Q: The target is apoptosis-associated speck-like protein containing a CARD, from Clupeoidei, and the binder is a 64-residue minibinder.

Target sequence: MAVNSLDLLFRTLDDLESEDLKRFRTYLFDSEGNMEGFEPIPKGKLEDSDATDVASKMKEAYGGEGSVKMTLTILRKMNLNNLADKLERDAAESGKREGETVTHSTHAHV

Starting design: SDANLTEAERRRVIRRLREKIRVIYYLIYSIISQGGLGSPEGRRLIRRLRIYLVRAQRRLRRLQ

The two are predicted to dock like this:
């Protein structure tokens, strides 16, 4: 689990307004249109969640990289393209600095 | 708002806040253990987590 992915996740979710965070949570528990192979997070676990809770639950469910990819997907579905573009830029910058270690984590499987 | 919580809801929120505080402590510890203080990304994340921690602790004190 990379510190970089957690930083990206917390920063991005913390930028959501309350109403957008509510919509974001809906996408997390509704399986329609989400990424294949990623199980929805049960609605009960997301009830009354703030950005911190959502980020922690996503990390637990999807891991660091999975959480960033899922966040990007949901932001695009919500038409929050400025935030999605920012996340993509921030992720690309972080990947270059933290290095190309992403594939090393996969070989070990968590 | 916290003022409108039933007793059952209040106890549930307290339980969830205690769990959140516990998780935040473990995250901060884990990040520092991995050398996170040595990078701007890690320092930024720890600062953010400490803000979340204080916020959760304040809310918990109000509800107890």

How does this design sit on the target?

A: The prediction finds no reliable placement for its two helices, so there are no starting contacts to trust. All structures here, and all verdicts on whether a mutation helps or harms binding, are computed rather than measured. Each mutant is made from and compared with the reference, meaning the best design so far.

Q: What does p.Lys20Tyr do in the binder's first helix?

A: Lys20 has no established partner, and the calculation disfavors its replacement. The mutant has no dependable pose either, so contacts cannot explain the result.

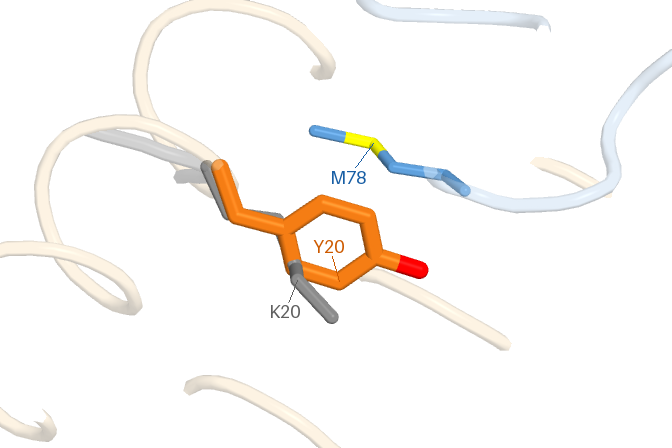
The site of p.Lys20Tyr, with the old side chain in gray, the new one in orange and target Met78 in blue. The close-ups each come from a single predicted structure, whose polar contacts are dashed; a bond that most other predictions lack is treated as absent in the text.

Q: And p.Leu49Asn, in the second helix?

A: Leu49 likewise has no known contacts. The mutant comes out about level with the reference and is not kept. Asn49 is modelled against target Phe10, but this small polar side chain brings no evident advantage there.

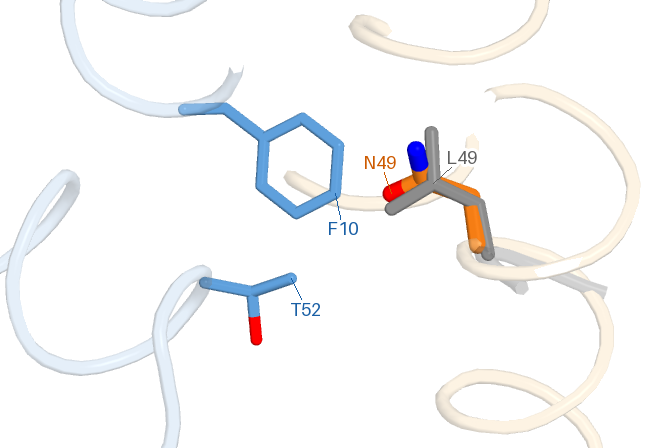
The binder's p.Leu49Asn, shown with target Phe10 and Thr52.

Q: What about its neighbor, with p.Arg48Phe?

A: No partner can be assigned to Arg48 in the starting design. The calculation has no real preference, and arginine stays. Phe48 lies against target Phe10 and Arg11, though these contacts do not add up to a predicted gain.

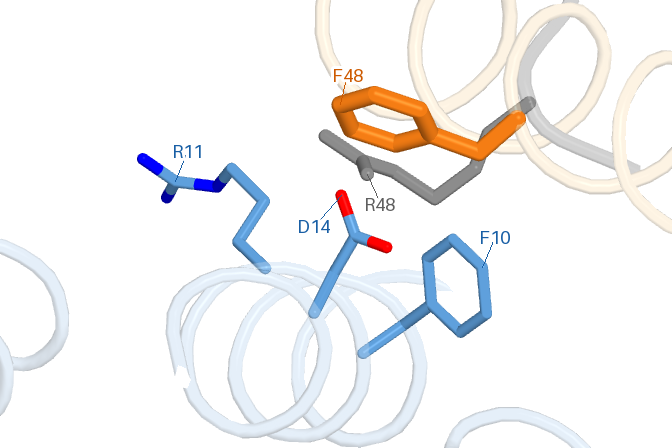
A view of p.Arg48Phe with target Phe10, Arg11 and Asp14.

Q: How does the charge reversal p.Arg16Glu fare in the first helix?

A: Arg16's surroundings are also undefined. This mutant is disfavored by the calculation. It still cannot be placed reliably, which leaves the cause unclear.

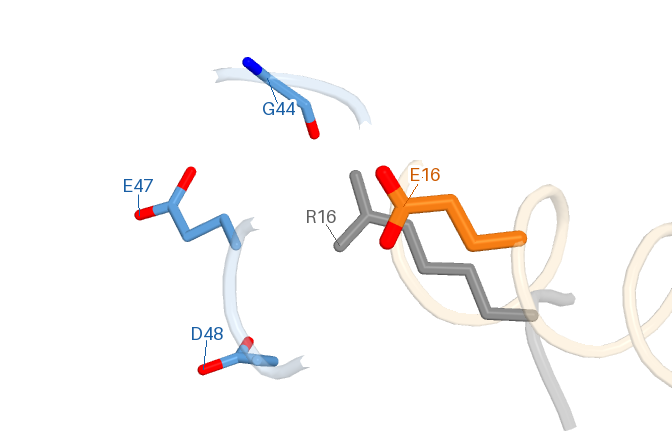
The site of p.Arg16Glu, with target Gly44, Glu47 and Asp48.

Q: Farther along that helix, what comes of p.Ser30Asn?

A: Ser30 has no assignable contact. The calculation strongly favors the mutant, which becomes the reference. The binder now has a defined pose, yet Asn30 only grazes target Val3. So faint a contact hardly explains the gain, and the amide may act indirectly on how the helix settles.

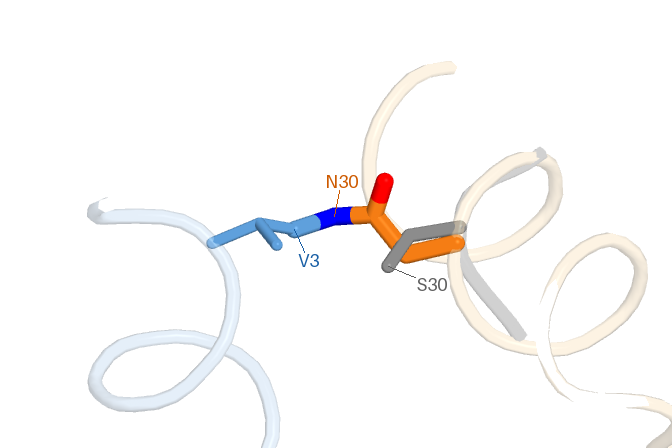
The binder's p.Ser30Asn, shown with target Val3.

Q: With Asn30 carried forward, what does p.Arg48Leu do?

A: In this reference, binder Arg48 rests against target Asp14 and forms a salt bridge with it. Leucine is heavily disfavored, and the pose becomes uncertain. Losing the charge pair is a likely cause. Phenylalanine may have been tolerated earlier because the starting design had no settled interface to lose.

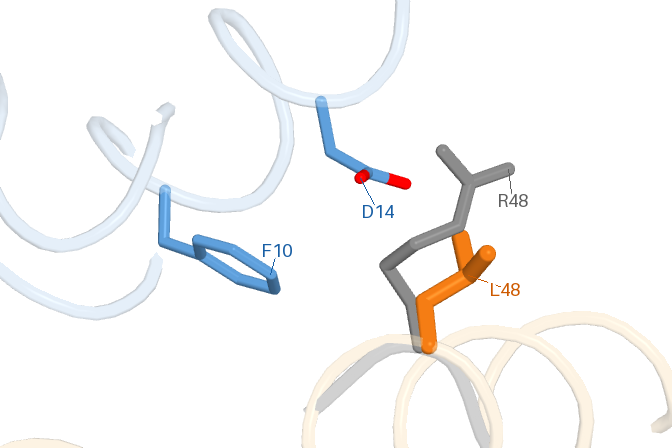
A view of p.Arg48Leu with target Phe10 and Asp14.

Q: And p.Glu19Lys, back in the first helix?

A: Glu19 has no consistent contact with the target. Reversing its charge leaves predicted binding about the same. Lys19 does form a salt bridge with target Glu60, but an exposed ion pair may barely repay the cost of displacing water. The mutation is not retained.

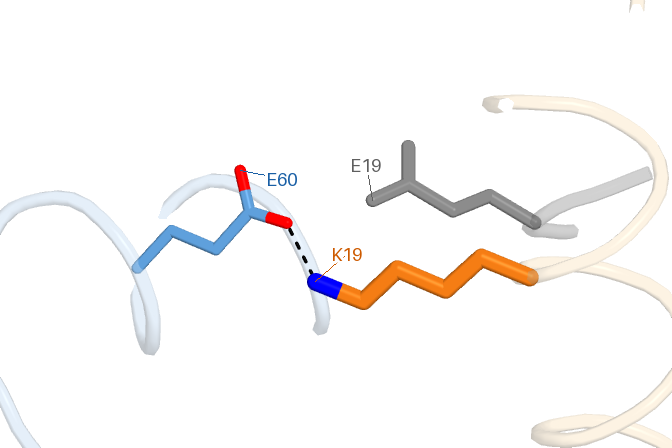
The site of p.Glu19Lys, with target Glu60.

Q: What happens with p.Gln34Leu, toward the end of that helix?

A: Gln34 just brushes target Asp7. The calculation disfavors leucine by a wide margin and can no longer place the binder with confidence. The light original contact does not account for a loss this large.

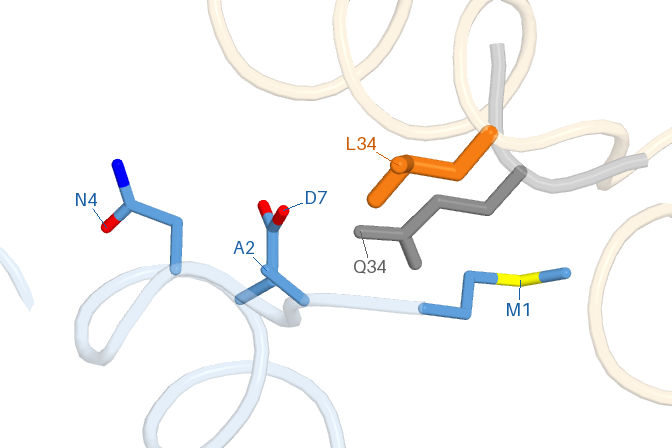
The binder's p.Gln34Leu, shown with target Met1, Ala2, Asn4 and Asp7.

Q: How does p.Lys20Tyr behave on the Asn30 background?

A: Here binder Lys20 forms salt bridges with target Asp50 and Asp53, and lies against the latter. The mutant is strongly disfavored and has no trustworthy pose. Tyrosine loses on both backgrounds, and on this one the probable reason is that a neutral ring cannot complement the acidic patch.

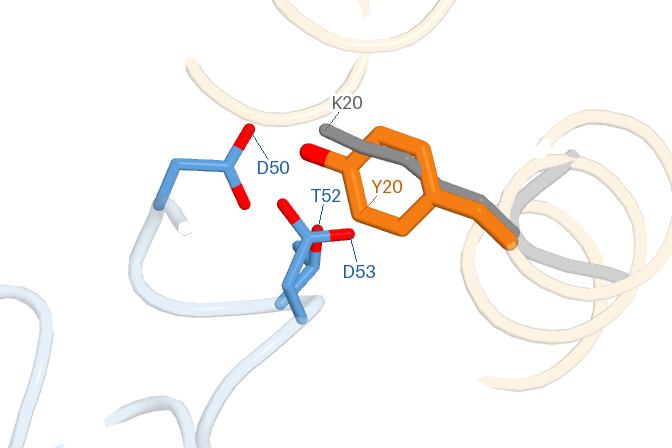
A view of p.Lys20Tyr with target Asp50, Thr52 and Asp53.

Q: And p.Arg16Glu on this background?

A: Binder Arg16 sits near target Lys57, positive beside positive. This time the calculation is indifferent, so the reference stands. Glu16 removes the like-charge pairing but finds no steady partner. Since glutamate helps on neither background, that repulsion is probably a minor burden.

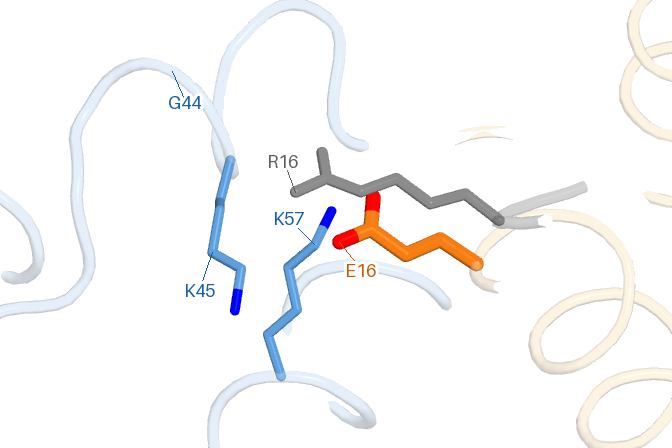
The site of p.Arg16Glu, with target Gly44, Lys45 and Lys57.

Q: What about p.Arg55Asn, in the second helix?

A: Arg55 makes no lasting contact with the target. Its replacement is sharply disfavored, and the binder loses its defined placement. Contacts offer no explanation. Asparagine's poorer fit in a helix, or weaker long-range attraction to the target's aspartates, might contribute.

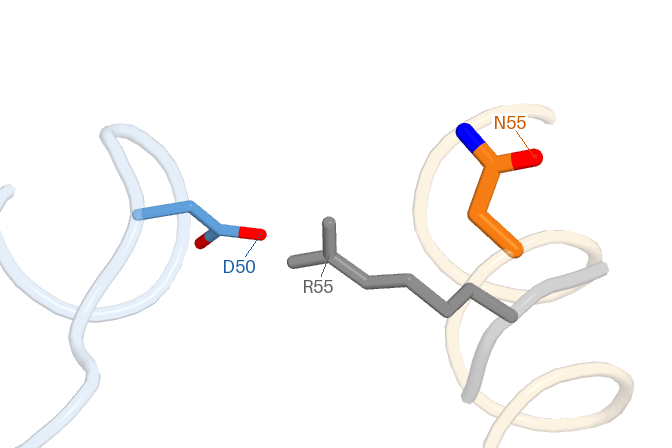
The binder's p.Arg55Asn, shown with target Asp50.

Q: Returning to binder position 34, how does p.Gln34Phe do?

A: The starting point is again glutamine's glancing contact with target Asp7. Phenylalanine is neither favored nor disfavored, and is not adopted. It nestles against target Met1, Ala2 and Val3, while binder Tyr26 loses its contact with that valine, so the changes may cancel. The leucine result therefore cannot mean that this position must be polar.

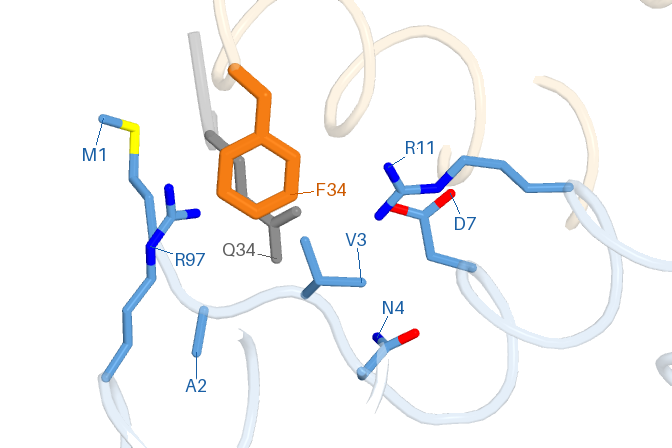
A view of p.Gln34Phe with target residues including Met1, Ala2, Val3 and Asp7.

Q: What does p.Leu27Met do in the first helix?

A: Leu27 presses against target Asp7 and Phe10. The calculation strongly disfavors methionine, and no reliable pose remains. Both side chains are hydrophobic, which suggests that shape matters: branched leucine may fill this spot better than a longer, more flexible chain.

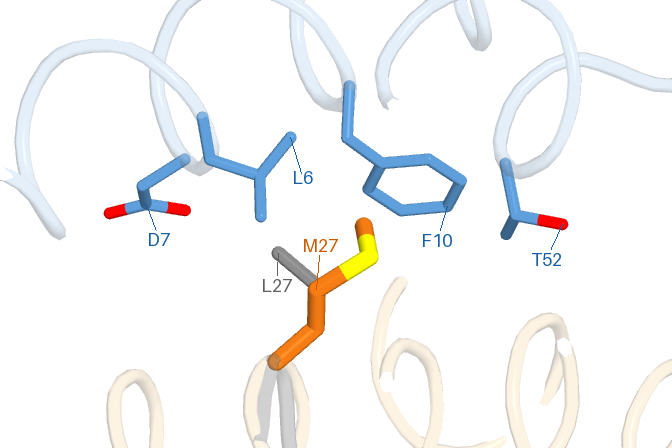
The site of p.Leu27Met, with target Leu6, Asp7, Phe10 and Thr52.

Q: And p.Val23Leu, one helical turn earlier?

A: Val23 sits against target Leu6. The result is roughly a tie, so valine stays. Leu23 makes only light contact with target Leu6, Thr52 and Ser56, while binder Tyr52 gains a hydrogen bond to target Asp14. The extra bulk seems to rearrange contacts without improving the fit.

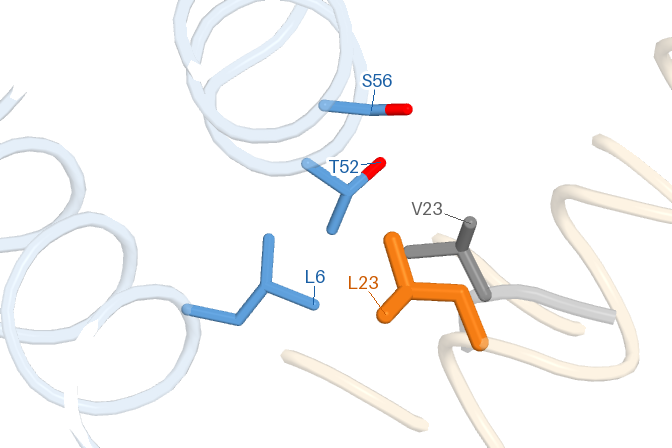
The binder's p.Val23Leu, shown with target Leu6, Thr52 and Ser56.

Q: What comes of p.Leu45Arg, in the second helix?

A: Leu45 lies against target Arg11 and Asp14, a nonpolar group among charges. Arginine is favored by a large margin, and this mutant becomes the reference. Arg45 forms salt bridges with target Asp14 and Asp15, packs against target Phe10 and Arg11, and hydrogen-bonds to the latter's backbone. Its hydrocarbon stem probably preserves packing while its charged tip satisfies the acids.

Elsewhere, binder Tyr26 shifts from target Val3 to Leu6, binder Tyr52 leaves target Phe10, and binder Glu41 comes near the like-charged target Asp15.

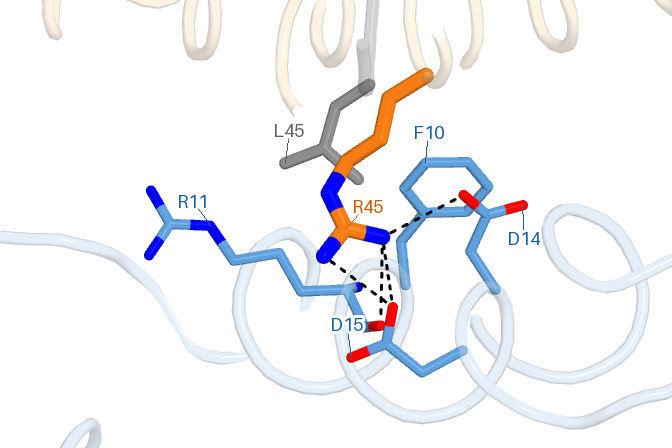
A view of p.Leu45Arg with target Phe10, Arg11, Asp14 and Asp15.

Q: With Asn30 and Arg45 in the binder, what does p.Ile31Thr do?

A: Ile31, in the first helix, has no regular target partner. The calculation sees little difference, and isoleucine remains. Thr31 also makes no steady contact. Binder Arg45 loses its hydrogen bond to the backbone of target Arg11, suggesting that this bond is not the main source of its benefit.

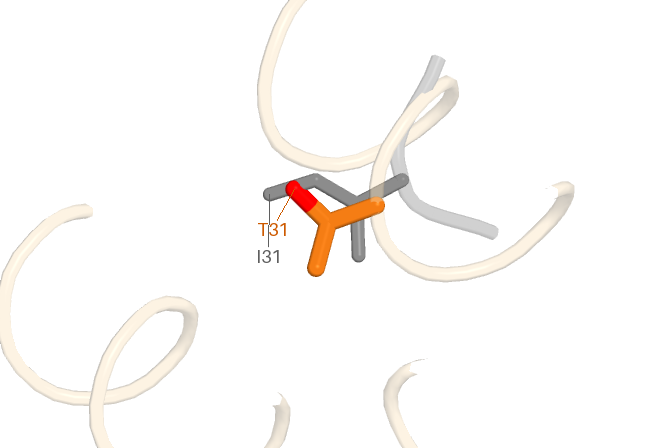
The site of p.Ile31Thr, with no target residue near enough to draw.

Q: How about p.Arg58Ala, late in the second helix?

A: Arg58 does not consistently reach the target. Predicted binding is essentially unchanged, and the mutation is set aside. Ala58 has no partner either. Unlike binder Arg55, this arginine appears dispensable.

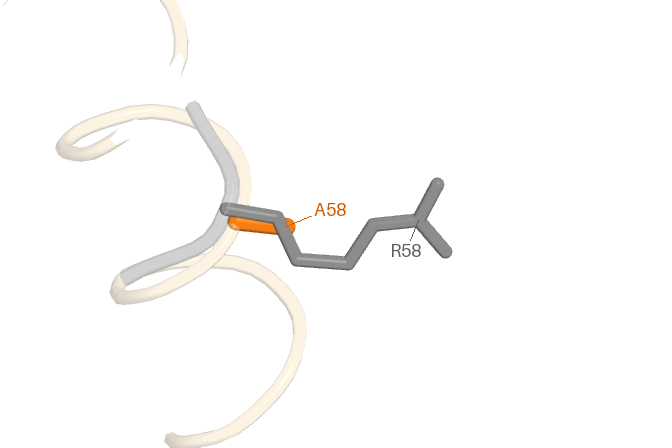
The binder's p.Arg58Ala, with no target residue in drawing range.

Q: And p.Pro40Arg, near the beginning of that helix?

A: Pro40 has no stable target contact. The mutant is on a par with the reference and is not carried forward. Arg40 gains no partner, binder Tyr26 and Leu27 lose their packing with target Leu6, and binder Arg45 loses its packing with target Phe10. Those contacts can apparently loosen at little predicted cost.

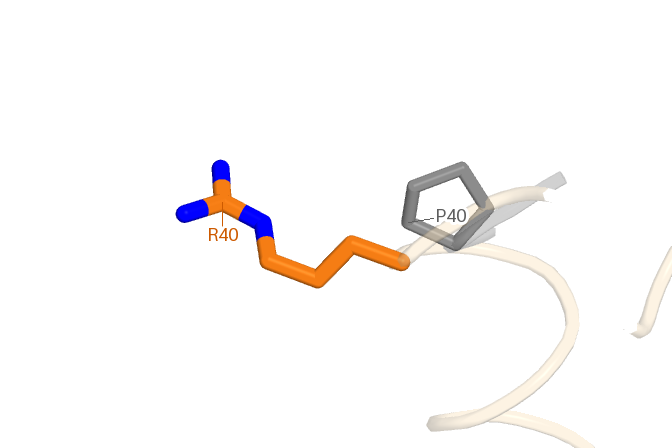
A view of p.Pro40Arg, with no target residue close enough to appear.

Q: What does p.Glu41Ile do next door?

A: Binder Glu41 holds a negative charge close to target Asp15. The calculation favors neither version, so glutamate stays. Ile41 makes no steady contact, although binder Arg44 gains a salt bridge with target Asp15 and binder Arg48 a hydrogen bond to the backbone of target Asp14. The contacts do not explain why this yields no gain.

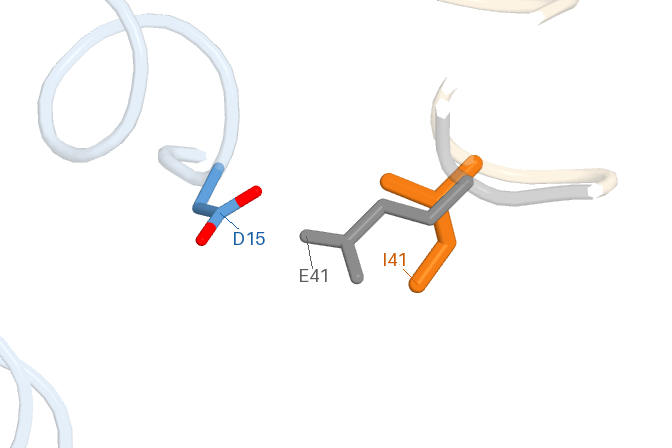
The site of p.Glu41Ile, with target Asp15.

Q: Which design is best overall?

A: It is the one carrying p.Ser30Asn and p.Leu45Arg. The calculation strongly favors it over the start and predicts its interface with confidence.

Final design: SDANLTEAERRRVIRRLREKIRVIYYLIYNIISQGGLGSPEGRRRIRRLRIYLVRAQRRLRRLQ

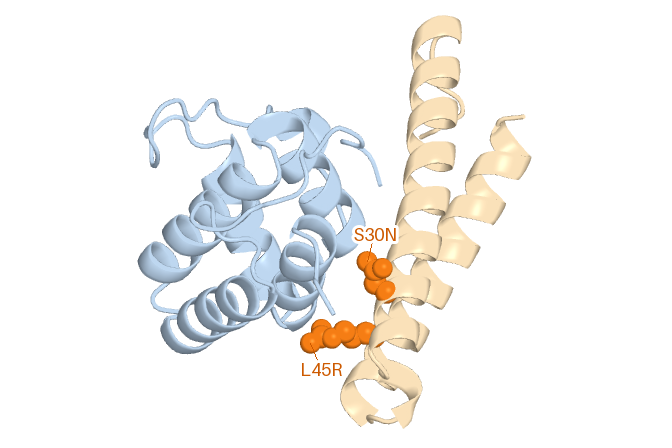
The whole final complex, with the target in pale blue, the binder in pale orange and the side chains changed by p.Ser30Asn and p.Leu45Arg as orange spheres.

Q: So what does this target want from a binder?

A: The predictions favor positive side chains at two acidic patches, with hydrophobic packing between them. Binder Lys20 pairs with target Asp50 and Asp53. Binder Arg45 pairs with target Asp14 and Asp15, and binder Arg48 also engages that Asp14. In between, binder Val23, Tyr26, Leu27 and Leu49 cover the surface formed by target Leu6 and Phe10, with leucine much preferred to methionine at position 27.

Around this core, binder Tyr26 hydrogen-bonds to target Asn4, binder Gln34 hydrogen-bonds to target Arg11, and binder Tyr52 rests on target Asp50 and Thr52. The predictions also favor keeping binder Asn30 and Arg55, though neither has a steady contact in the final model.

They argue against swapping binder Lys20 or Arg48 for uncharged residues once the pose is established, and against leucine at binder positions 34 and 45. Adding a salt bridge from binder position 19, or relieving like charges at 16 and 41, brings no predicted benefit. Positive charge is favored most where a long side chain can both lie against the target and reach its aspartates.